# Nanobody mutations against a ChsH2 C-terminal OB-fold domain-containing protein

Target, from Pseudomonadota: MQTAESRSPETQAAPSLAVLRCGACGKPTYPASAYGCQYCGAEPERGTVEQMPARGTLRNYVTVHAPLVRDMPPPFVVGEVDFAEGIREEVLLDVASEAELAPGMTVQGVIRADAPCGDRYPLRFVPASQEVQR

Starting nanobody, numbered sequentially rather than by an antibody scheme: QVQLVESGGGLVQAGGSLRLSCAASGIIFSSFSMAWYRQDPGKQRALVARIFRSGSTNYDDSVKGRFTISRDNAKNTVHLQMNSLKPEDTAVYYCNAYFFLGSASYWGQGTQVTVSS

The predicted pose of the binder on its target:
């Protein structure tokens, strides 16, 4: 049953990227690393976890047909996305097929905790045209 | 069984060049992104360069213009051409094959690069 009836504005909080902001060099590591800054090698104690918008530009994508990830049955779609501050990473795209995608489009994070491996990889990305935004 | 085997490390004078190679077996190489990391004594591994399955690349600022990462999907190899080497580049260099967010990730044993002044 649920929160759907509550109409609370806070139930629509936008998903974010958790990054490690390095206290030595100031650069953000994504995903946030328990081992430290990927740029300068500083220990994680010198950094803080910050939230950044989970929104970026899709560079390319591919449908994976092989069982490359434990407990994630193929097929699934992976995309290369440019995020703010020079972060470029491969992420899961929550789409039925590549027909919904094009290089250069904006993608937005969504939480899919009930999807395969959703406990490990709940953040997925969809075309931003699905966003309620003017 | 996955194996990543680095080669090409060694001792070189400052200003010199080295070419690191990493031969991969036991993975569908074209499905993985590849990277080189380096580790100074007493520090964590830091990213030097990445090459995505698409061929797009990303470099740490400290090596831009001096290092070039490339891949050969037909030979299952990734390379790091290191030019204009500096003593600060002295480190153990590791080859990494990874899938999105480290969901599948494999490491080589590392190769030592030492740049003398």
């Amino acid at each position: 049953m649920q929160t759907a009836e509550s109409r609370s504005p806070e139930t629509q909080a936008a998903p974010s990227l958790a990054v490690l902001r390095c206290g030595a060099c100031g650069k953000p590591t994504y995903p946030a690393s328990a081992y430290g800054c990927q740029y300068c090698g500083a220990e994680p104690e010198r950094g803080t976890v910050e939230q950044m918008p989970a929104r970026g530009t899709l560079r390319n994508y591919v449908t994976v047909h092989a069982p490359l990830v434990r407990d994630m049955p193929p097929p699934f779609v992976v995309g290369e996305v440019d995020f703010a501050e020079g972060i470029r990473e491969e992420v899961l795209l929550d789409v039925a097929s590549e027909a919904e995608l094009a290089p250069g489009m904006t993608v937005q994070g969504v939480i899919r905790a009930d999807a395969p491996c959703g406990d490990r990889y709940p953040l997925r990305f969809v075309p931003a045209s699905q966003e309620v935004q003017r | 069984q996955v194996q990543l085997v680095e080669s090409g490390g060694g001792l070189v004078q400052a200003g010199g060049s080295l070419r690191l190679s990493c031969a991969a077996s036991g993975i569908i190489f074209s499905s993985f992104s590849m990277a080189w990391y380096r580790q100074d004594p007493g520090k964590q591994r830091a990213l030097v360069a990445r090459i995505f399955r698409s061929g797009s690349t990303n470099y740490d600022d400290s090596v831009k213009g001096r290092f070039t990462i490339s891949r050969d999907n037909a030979k299952n190899t990734v390379h790091l051409q290191m030019n204009s080497l500096k003593p600060e580049d002295t480190a153990v260099y590791y080859c990494n094959a990874y899938f999105f967010l480290g969901s599948a990730s494999y490491w080589g044993q590392g190769t030592q690069v030492t740049v003398s002044s």

All structures and binding outcomes here come from computed predictions, not measurements.

## The surface around target Glu90

Step 1 puts Ser31→Tyr/Phe52→Ser/Tyr98→Arg/Phe99→Tyr into the binder, and predicted affinity falls sharply. In CDR2, Phe52 lies against the target's Glu80, Arg88 and Glu90, whereas serine offers only a hydrogen bond to Glu80. In CDR3, Tyr99 loses the target's Val64 and Phe76. These losses plausibly outweigh the new packing of Tyr31 (CDR1) on target Val64 and Leu68 and the salt bridge from Arg98 to target Glu89.

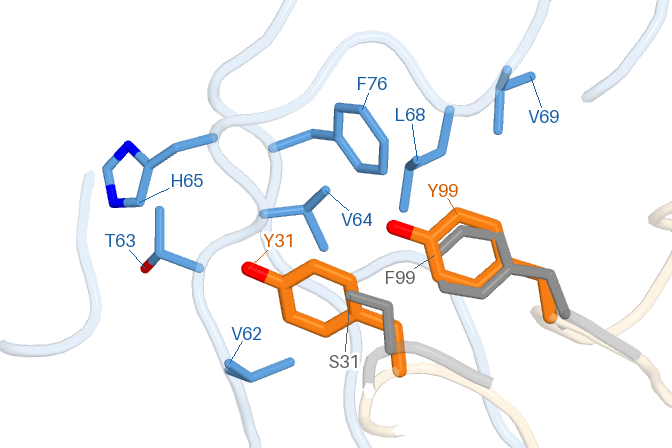
Phe99→Tyr and Ser31→Tyr near target Val64, Leu68, Val69 and Phe76, with old side chains gray, new ones orange and target residues blue. These views use one predicted model apiece and draw its polar contacts as dashes; only those that persist from model to model count as bonds in the text.

In step 2, Arg53→Ser/Thr57→Phe/Phe99→Ile/Leu101→Phe greatly reduces predicted binding. Serine is too short to replace the packing of Arg53 on target Val62 and cannot form its salt bridge to Glu90. Ile99 retains only the target's Phe76, while Phe101 gives up target Glu89 and Tyr121 but gains a backbone hydrogen bond to Glu90. Phe57 preserves the backbone bond to target Arg88. With packing thinner in both loops, no single cause stands out.

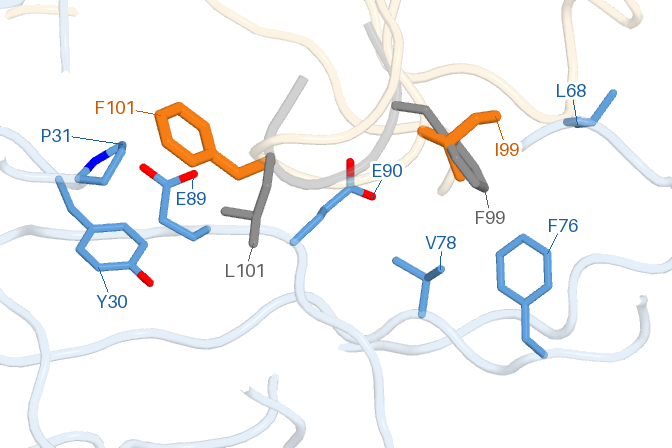
Phe99→Ile and Leu101→Phe near target Tyr30, Leu68, Phe76, Glu89 and Glu90.

The Arg53→Lys/Asn58→Glu variant of step 3 is predicted to bind better and becomes the current lead. Lys53 keeps the salt bridge to target Glu90 and the contact with Val62, and now also packs along Glu90. Glu58 rests against the target's Arg88, which asparagine only grazes. Opposite charges may help there, although no salt bridge is modelled, and either mutation could supply the gain.

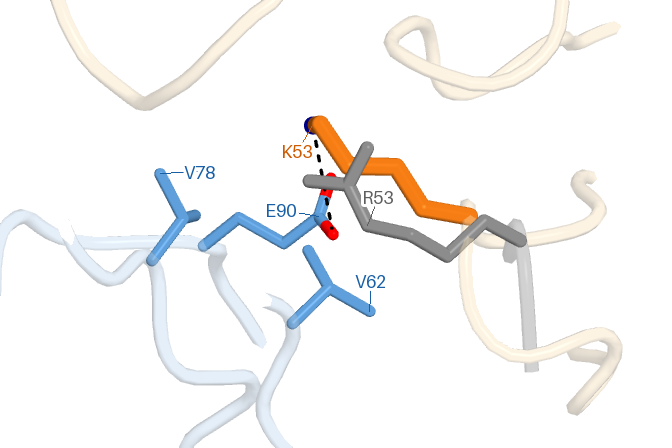
Arg53→Lys beside target Val62, Val78 and Glu90.

## The flanks at target Arg88 and Tyr121

When step 4 introduces Ser56→Tyr/Tyr98→Asn, predicted affinity drops steeply. The small Ser56 hydroxyl hydrogen-bonds to the target's Glu80, and tyrosine trades that bond for packing on Arg88. Position 98 makes little contact before or after, so the CDR2 change is the likelier cause.

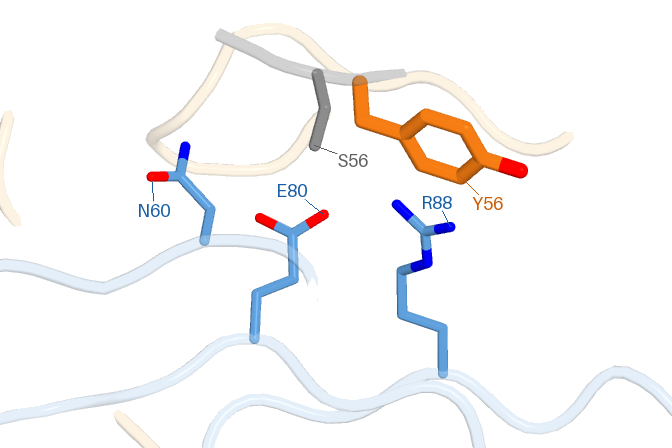
Ser56→Tyr with target Asn60, Glu80 and Arg88.

In step 5, Phe100→Tyr/Ser103→Lys reduces modelled binding. The new CDR3 tyrosine hydrogen-bonds to the backbone of target Leu123 and reaches Val91, but leaves Val69 and Glu90. Lys103 packs on target Tyr121. Meanwhile, binder Leu101 loses its backbone bond to target Glu90, suggesting that the new contacts come at the cost of how the loop sits.

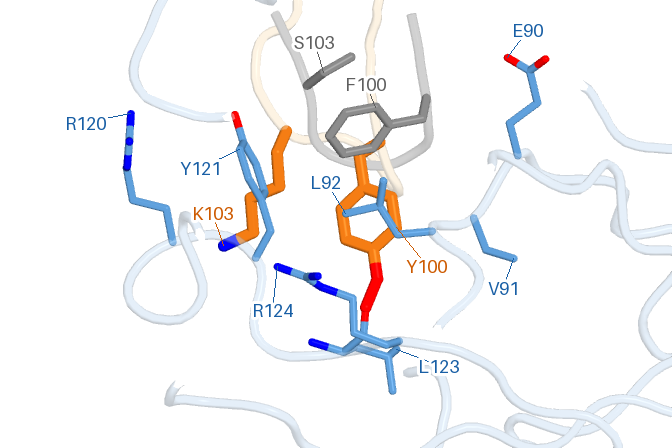
Phe100→Tyr and Ser103→Lys near target Glu90, Val91, Leu92, Tyr121 and Leu123.

Step 6 gives the Ile28→Leu/Arg50→Glu/Lys53→Arg/Glu58→Tyr variant, which is predicted to bind far worse and is dropped. Arg50 in CDR2 pairs with the target's Glu89 and hydrogen-bonds to the Arg88 backbone. Glutamate forms a salt bridge to target Arg88 instead, but loses both interactions and may be repelled by Glu89. The other changes look milder: Leu28 loses target Ala66, Arg53 keeps the bridge to target Glu90, and Tyr58 still packs on target Arg88.

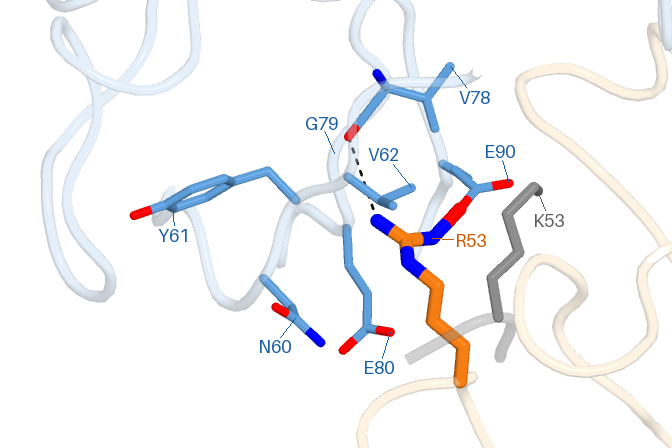
Lys53→Arg among target Asn60, Val62, Val78, Glu80 and Glu90.

With Phe52→Ser/Phe99→Leu/Ser103→Asn in step 7, predicted affinity falls sharply. The variant cannot be placed reliably on the target, so its contacts are unknown. It removes the rings that cover the target's Glu80, Arg88 and Glu90 (Phe52) and its Leu68 and Val69 (Phe99). Sharing Phe52→Ser with step 1 casts suspicion on that mutation.

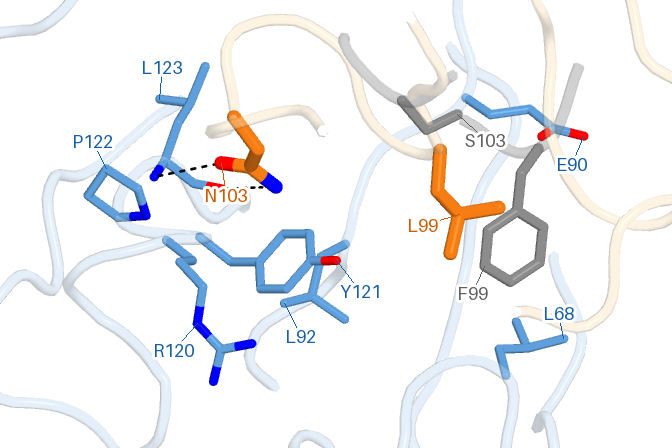
Phe99→Leu and Ser103→Asn with target Leu68, Glu90, Leu92 and Tyr121.

In step 8, Ile28→Tyr/Phe52→Tyr/Ser56→Val strongly reduces predicted binding, again without a trustworthy binding orientation. Valine has no hydroxyl to continue the Ser56 bond to target Glu80. Tyrosine enlarges both position 52 and position 28, where isoleucine touches target Ala66 and Leu68. Crowding is possible, but the three effects cannot be separated.

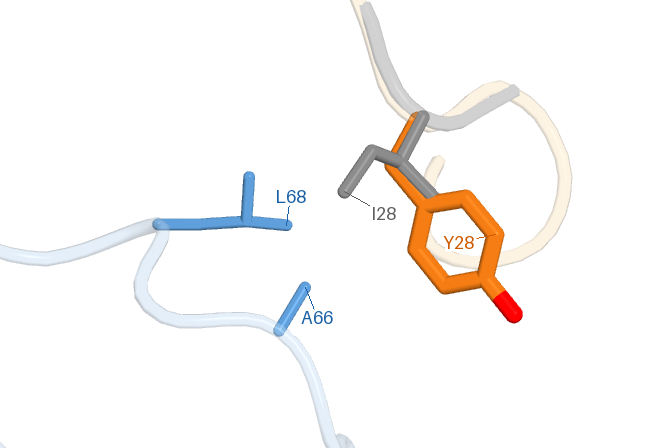
Ile28→Tyr near target Ala66 and Leu68, with the variant overlaid on the earlier design's pose.

## The patch at target Val91 and Leu92

The step 9 variant, Lys53→Arg/Glu58→Ile/Phe100→Leu/Leu101→Tyr, is predicted to bind better and becomes the current lead. Leu100 settles on the target's Val78, Val91 and Leu92, a nonpolar patch suited to an aliphatic side chain. Tyr101 takes over the contact with target Tyr121 from Phe100 and hydrogen-bonds to the backbones of target Leu92 and Leu123. Arg53 keeps the bridge to target Glu90, and Ile58 packs on target Arg88 without needing a charge. The CDR3 rearrangement is a plausible, though not isolated, source of the gain.

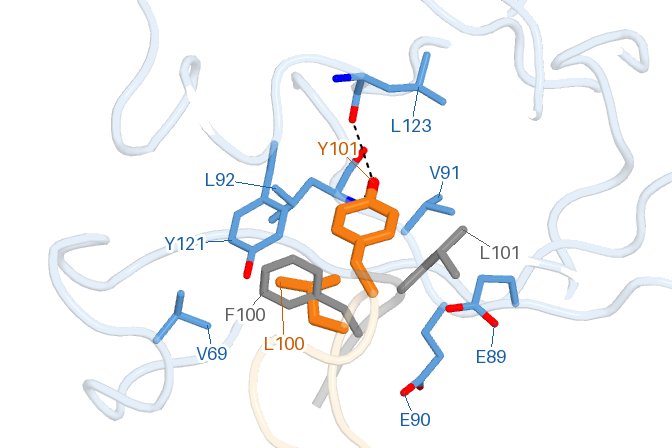
Leu101→Tyr and Phe100→Leu near target Glu90, Val91, Leu92, Tyr121 and Leu123.

When step 10 adds Ser31→Ala/Phe52→Leu/Ser56→Arg/Phe99→Ala, predicted affinity falls steeply, and the model finds no dependable arrangement of the complex. In the current lead, Ser56 hydrogen-bonds to both Glu80 and Arg88 of the target. Arginine would bring bulk and a like charge next to Arg88, while the rings at binder positions 52 and 99 disappear as well.

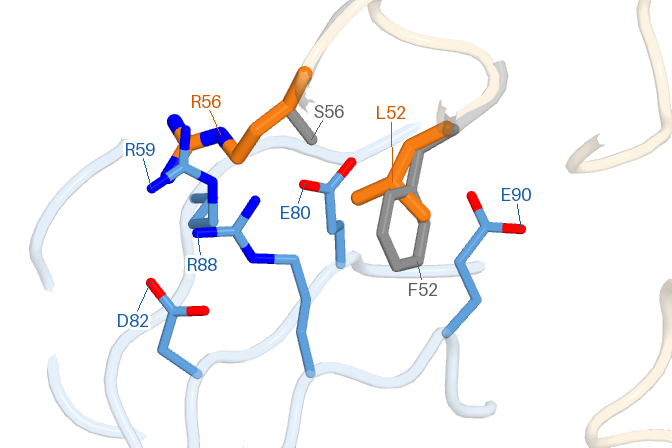
Ser56→Arg and Phe52→Leu near target Arg59, Glu80, Arg88 and Glu90, with the variant overlaid on the earlier design's pose.

In step 11, Ser31→Ile/Phe52→Leu/Leu100→Met greatly weakens predicted binding. Ile31 gains packing on target Val64 and Leu68, and Met100 exchanges target Val78 for Met72 and Glu90. Leu52 no longer reaches target Glu90, and nearby the hydrogen bonds from binder Ser56 to target Glu80 and from binder Thr57 to target Arg88 disappear. The pattern suggests that Phe52 helps seat CDR2.

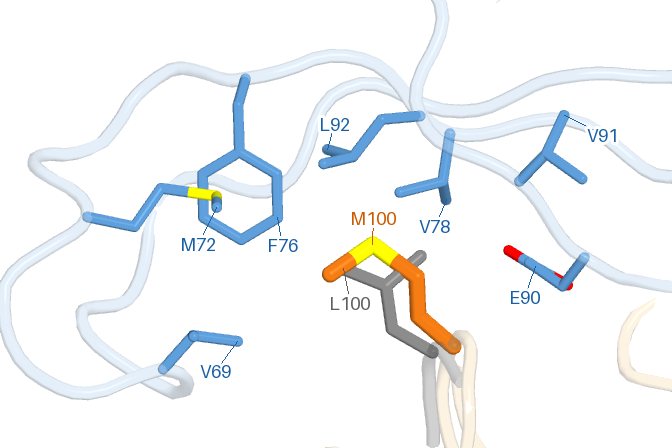
Leu100→Met among target Met72, Val78, Glu90, Val91 and Leu92.

The Tyr98→His/Ser103→Thr variant of step 12 shows no clear predicted gain or loss and is not retained. His98 loses the tyrosine's hydrogen bond to target Glu89, and Thr103 keeps target Tyr121 but loses Val69. Binder Tyr101 gains a backbone bond to target Glu90 and packing on Leu123, which may compensate.

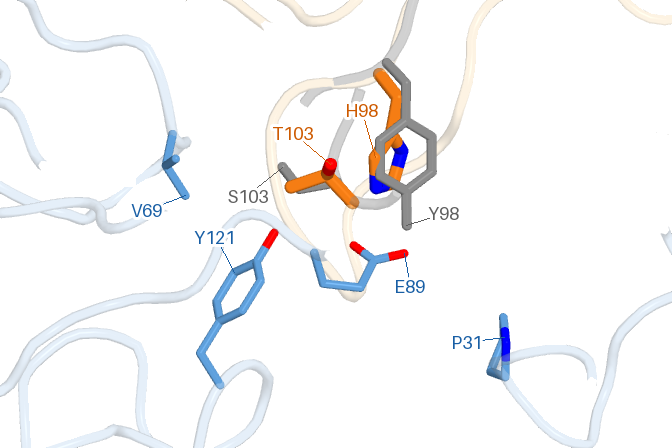
Ser103→Thr and Tyr98→His near target Val69, Glu89 and Tyr121.

## The surfaces at target Leu68, Glu89 and Tyr30

When step 13 introduces Ser31→Phe/Tyr98→Arg/Tyr101→Leu, predicted affinity rises, and this becomes the current lead. Phe31 covers the nonpolar Val64 and Leu68 of the target, where serine makes little contact. Arg98 replaces a hydrogen bond to target Glu89 with a salt bridge. Leu101 gives up the tyrosine's hydrogen bonds but packs among the target's Tyr30, Phe83, Glu89, Val91 and Leu123, and bonds backbone to backbone with Glu90. Any of the three may contribute, and step 1 shows that Arg98 alone does not guarantee a gain.

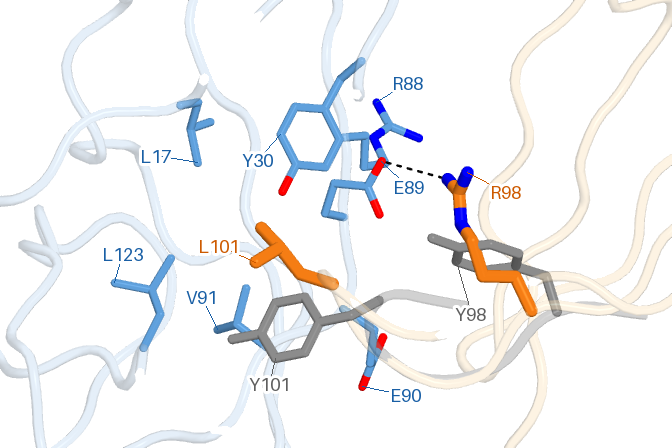
Tyr101→Leu and Tyr98→Arg near target Tyr30, Glu89, Glu90, Val91 and Leu123.

In step 14, Ile58→Val/Ser103→Asp leaves modelled binding essentially unaltered, and the current lead stands. Val58 still packs on target Arg88, while Asp103 keeps the hydrogen bond to target Tyr121 and adds some packing. Both sites appear tolerant when these contacts survive.

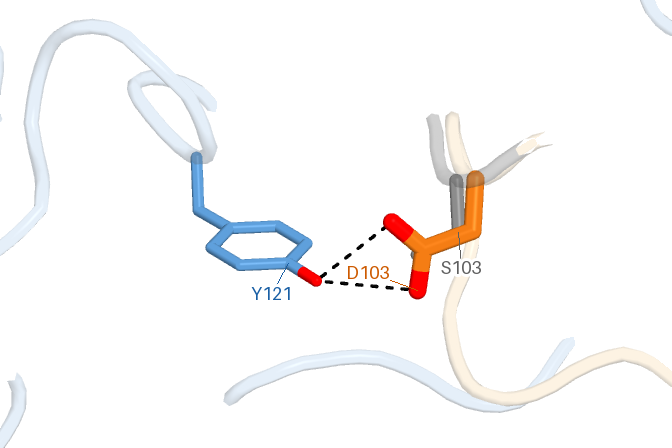
Ser103→Asp beside target Tyr121.

The Phe52→Leu/Gly102→Leu variant of step 15 is predicted to bind far worse and is discarded. Local contacts explain little: Leu52 packs on target Glu80, Arg88 and Glu90, and position 102 remains peripheral. Binder Leu101 does lose target Phe83, and binder Ser103 loses its bond to target Tyr121, but the recurring feature among large losses is the replacement of Phe52.

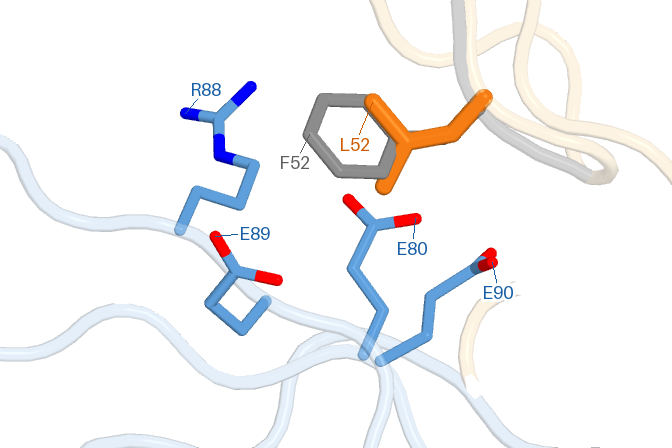
Phe52→Leu against target Glu80, Arg88 and Glu90.

With Ile28→Val/Arg53→Gln/Leu100→Ile/Gly102→Asn in step 16, predicted affinity holds, and the current lead stays. Gln53 loses the salt bridge to target Glu90 but keeps Val62 and makes a backbone hydrogen bond to Glu90, so the charge seems dispensable here. Val28 retains target Leu68, Ile100 retains target Val78, Leu92 and Tyr121, and Asn102 hydrogen-bonds to target Tyr30. The two CDR3 contacts lost in step 15 are lost here too, which points further toward Phe52 in that step.

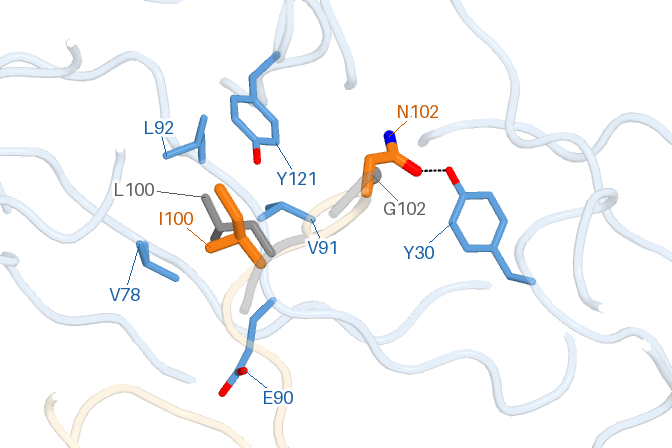
Leu100→Ile and Gly102→Asn near target Tyr30, Val78, Leu92 and Tyr121.

In step 17, Phe31→Gly/Phe99→Gln does not appreciably alter predicted binding and is not carried forward. Gly31 abandons nearly all packing on target Val64 and Leu68. Gln99 stays on target Val69 and hydrogen-bonds to the Leu68 backbone. Either that bond compensates or these rings contribute little, which cautions against crediting Phe31 for step 13 or blaming position 99 for earlier losses.

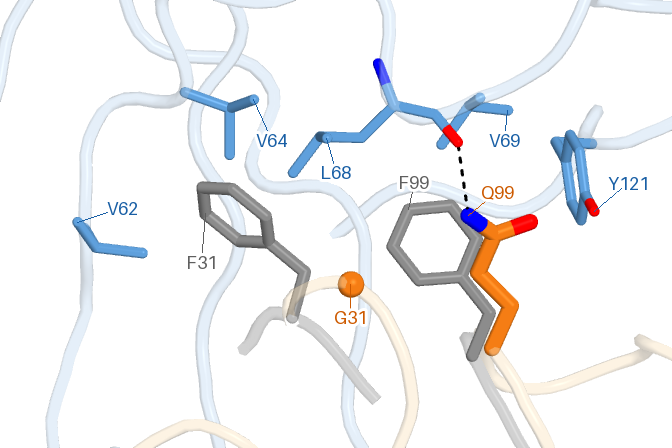
Phe99→Gln and Phe31→Gly near target Val64, Leu68 and Val69.

## The whole interface

The best design is that of step 13. It differs from the start by Ser31→Phe/Asn58→Ile/Tyr98→Arg/Phe100→Leu and is predicted to bind far better, with a confidently modelled interface.

Final sequence: QVQLVESGGGLVQAGGSLRLSCAASGIIFSFFSMAWYRQDPGKQRALVARIFRSGSTIYDDSVKGRFTISRDNAKNTVHLQMNSLKPEDTAVYYCNARFLLGSASYWGQGTQVTVSS

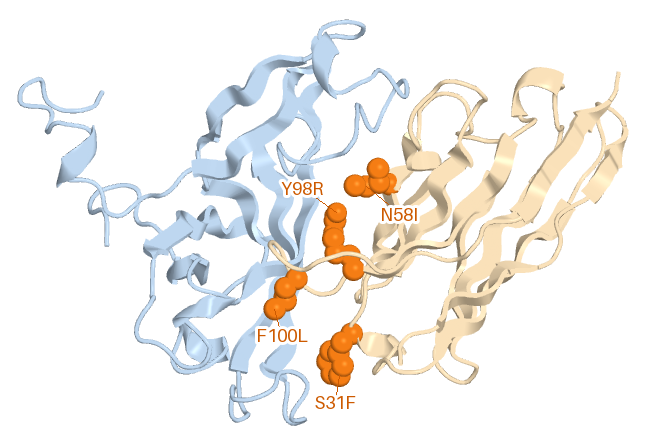
The final complex, with the target pale blue, the binder pale orange and side chains that differ from the start as orange spheres.

The predictions favor a CDR2 that keeps Phe52 against the target's Glu80 and Arg88, with the small Ser56 hydrogen-bonding to both. Every variant replacing either residue shows a large predicted loss, although neither is mutated alone. Position 53 suits a long polar side chain (arginine, lysine or glutamine) reaching target Val62 and Glu90. Position 58 accepts isoleucine or valine against target Arg88.

In CDR3, the predictions favor leucine or isoleucine at 100 on the target's Val78 and Leu92, leucine at 101 among its Tyr30, Phe83 and Val91, and arginine at 98 opposite its Glu89. Backbone hydrogen bonds from binder Gln44, Leu47, Thr57 and Leu101 to target Gly41, Gln38, Arg88 and Glu90, respectively, complete the interface. Binder positions 31, 99 and 103 allow more variety.

Beyond replacing Phe52 or Ser56, the changes to avoid are glutamate at 50, serine at 53, and tyrosine at 100 together with lysine at 103, with the caveat that each is seen only in combination with other mutations.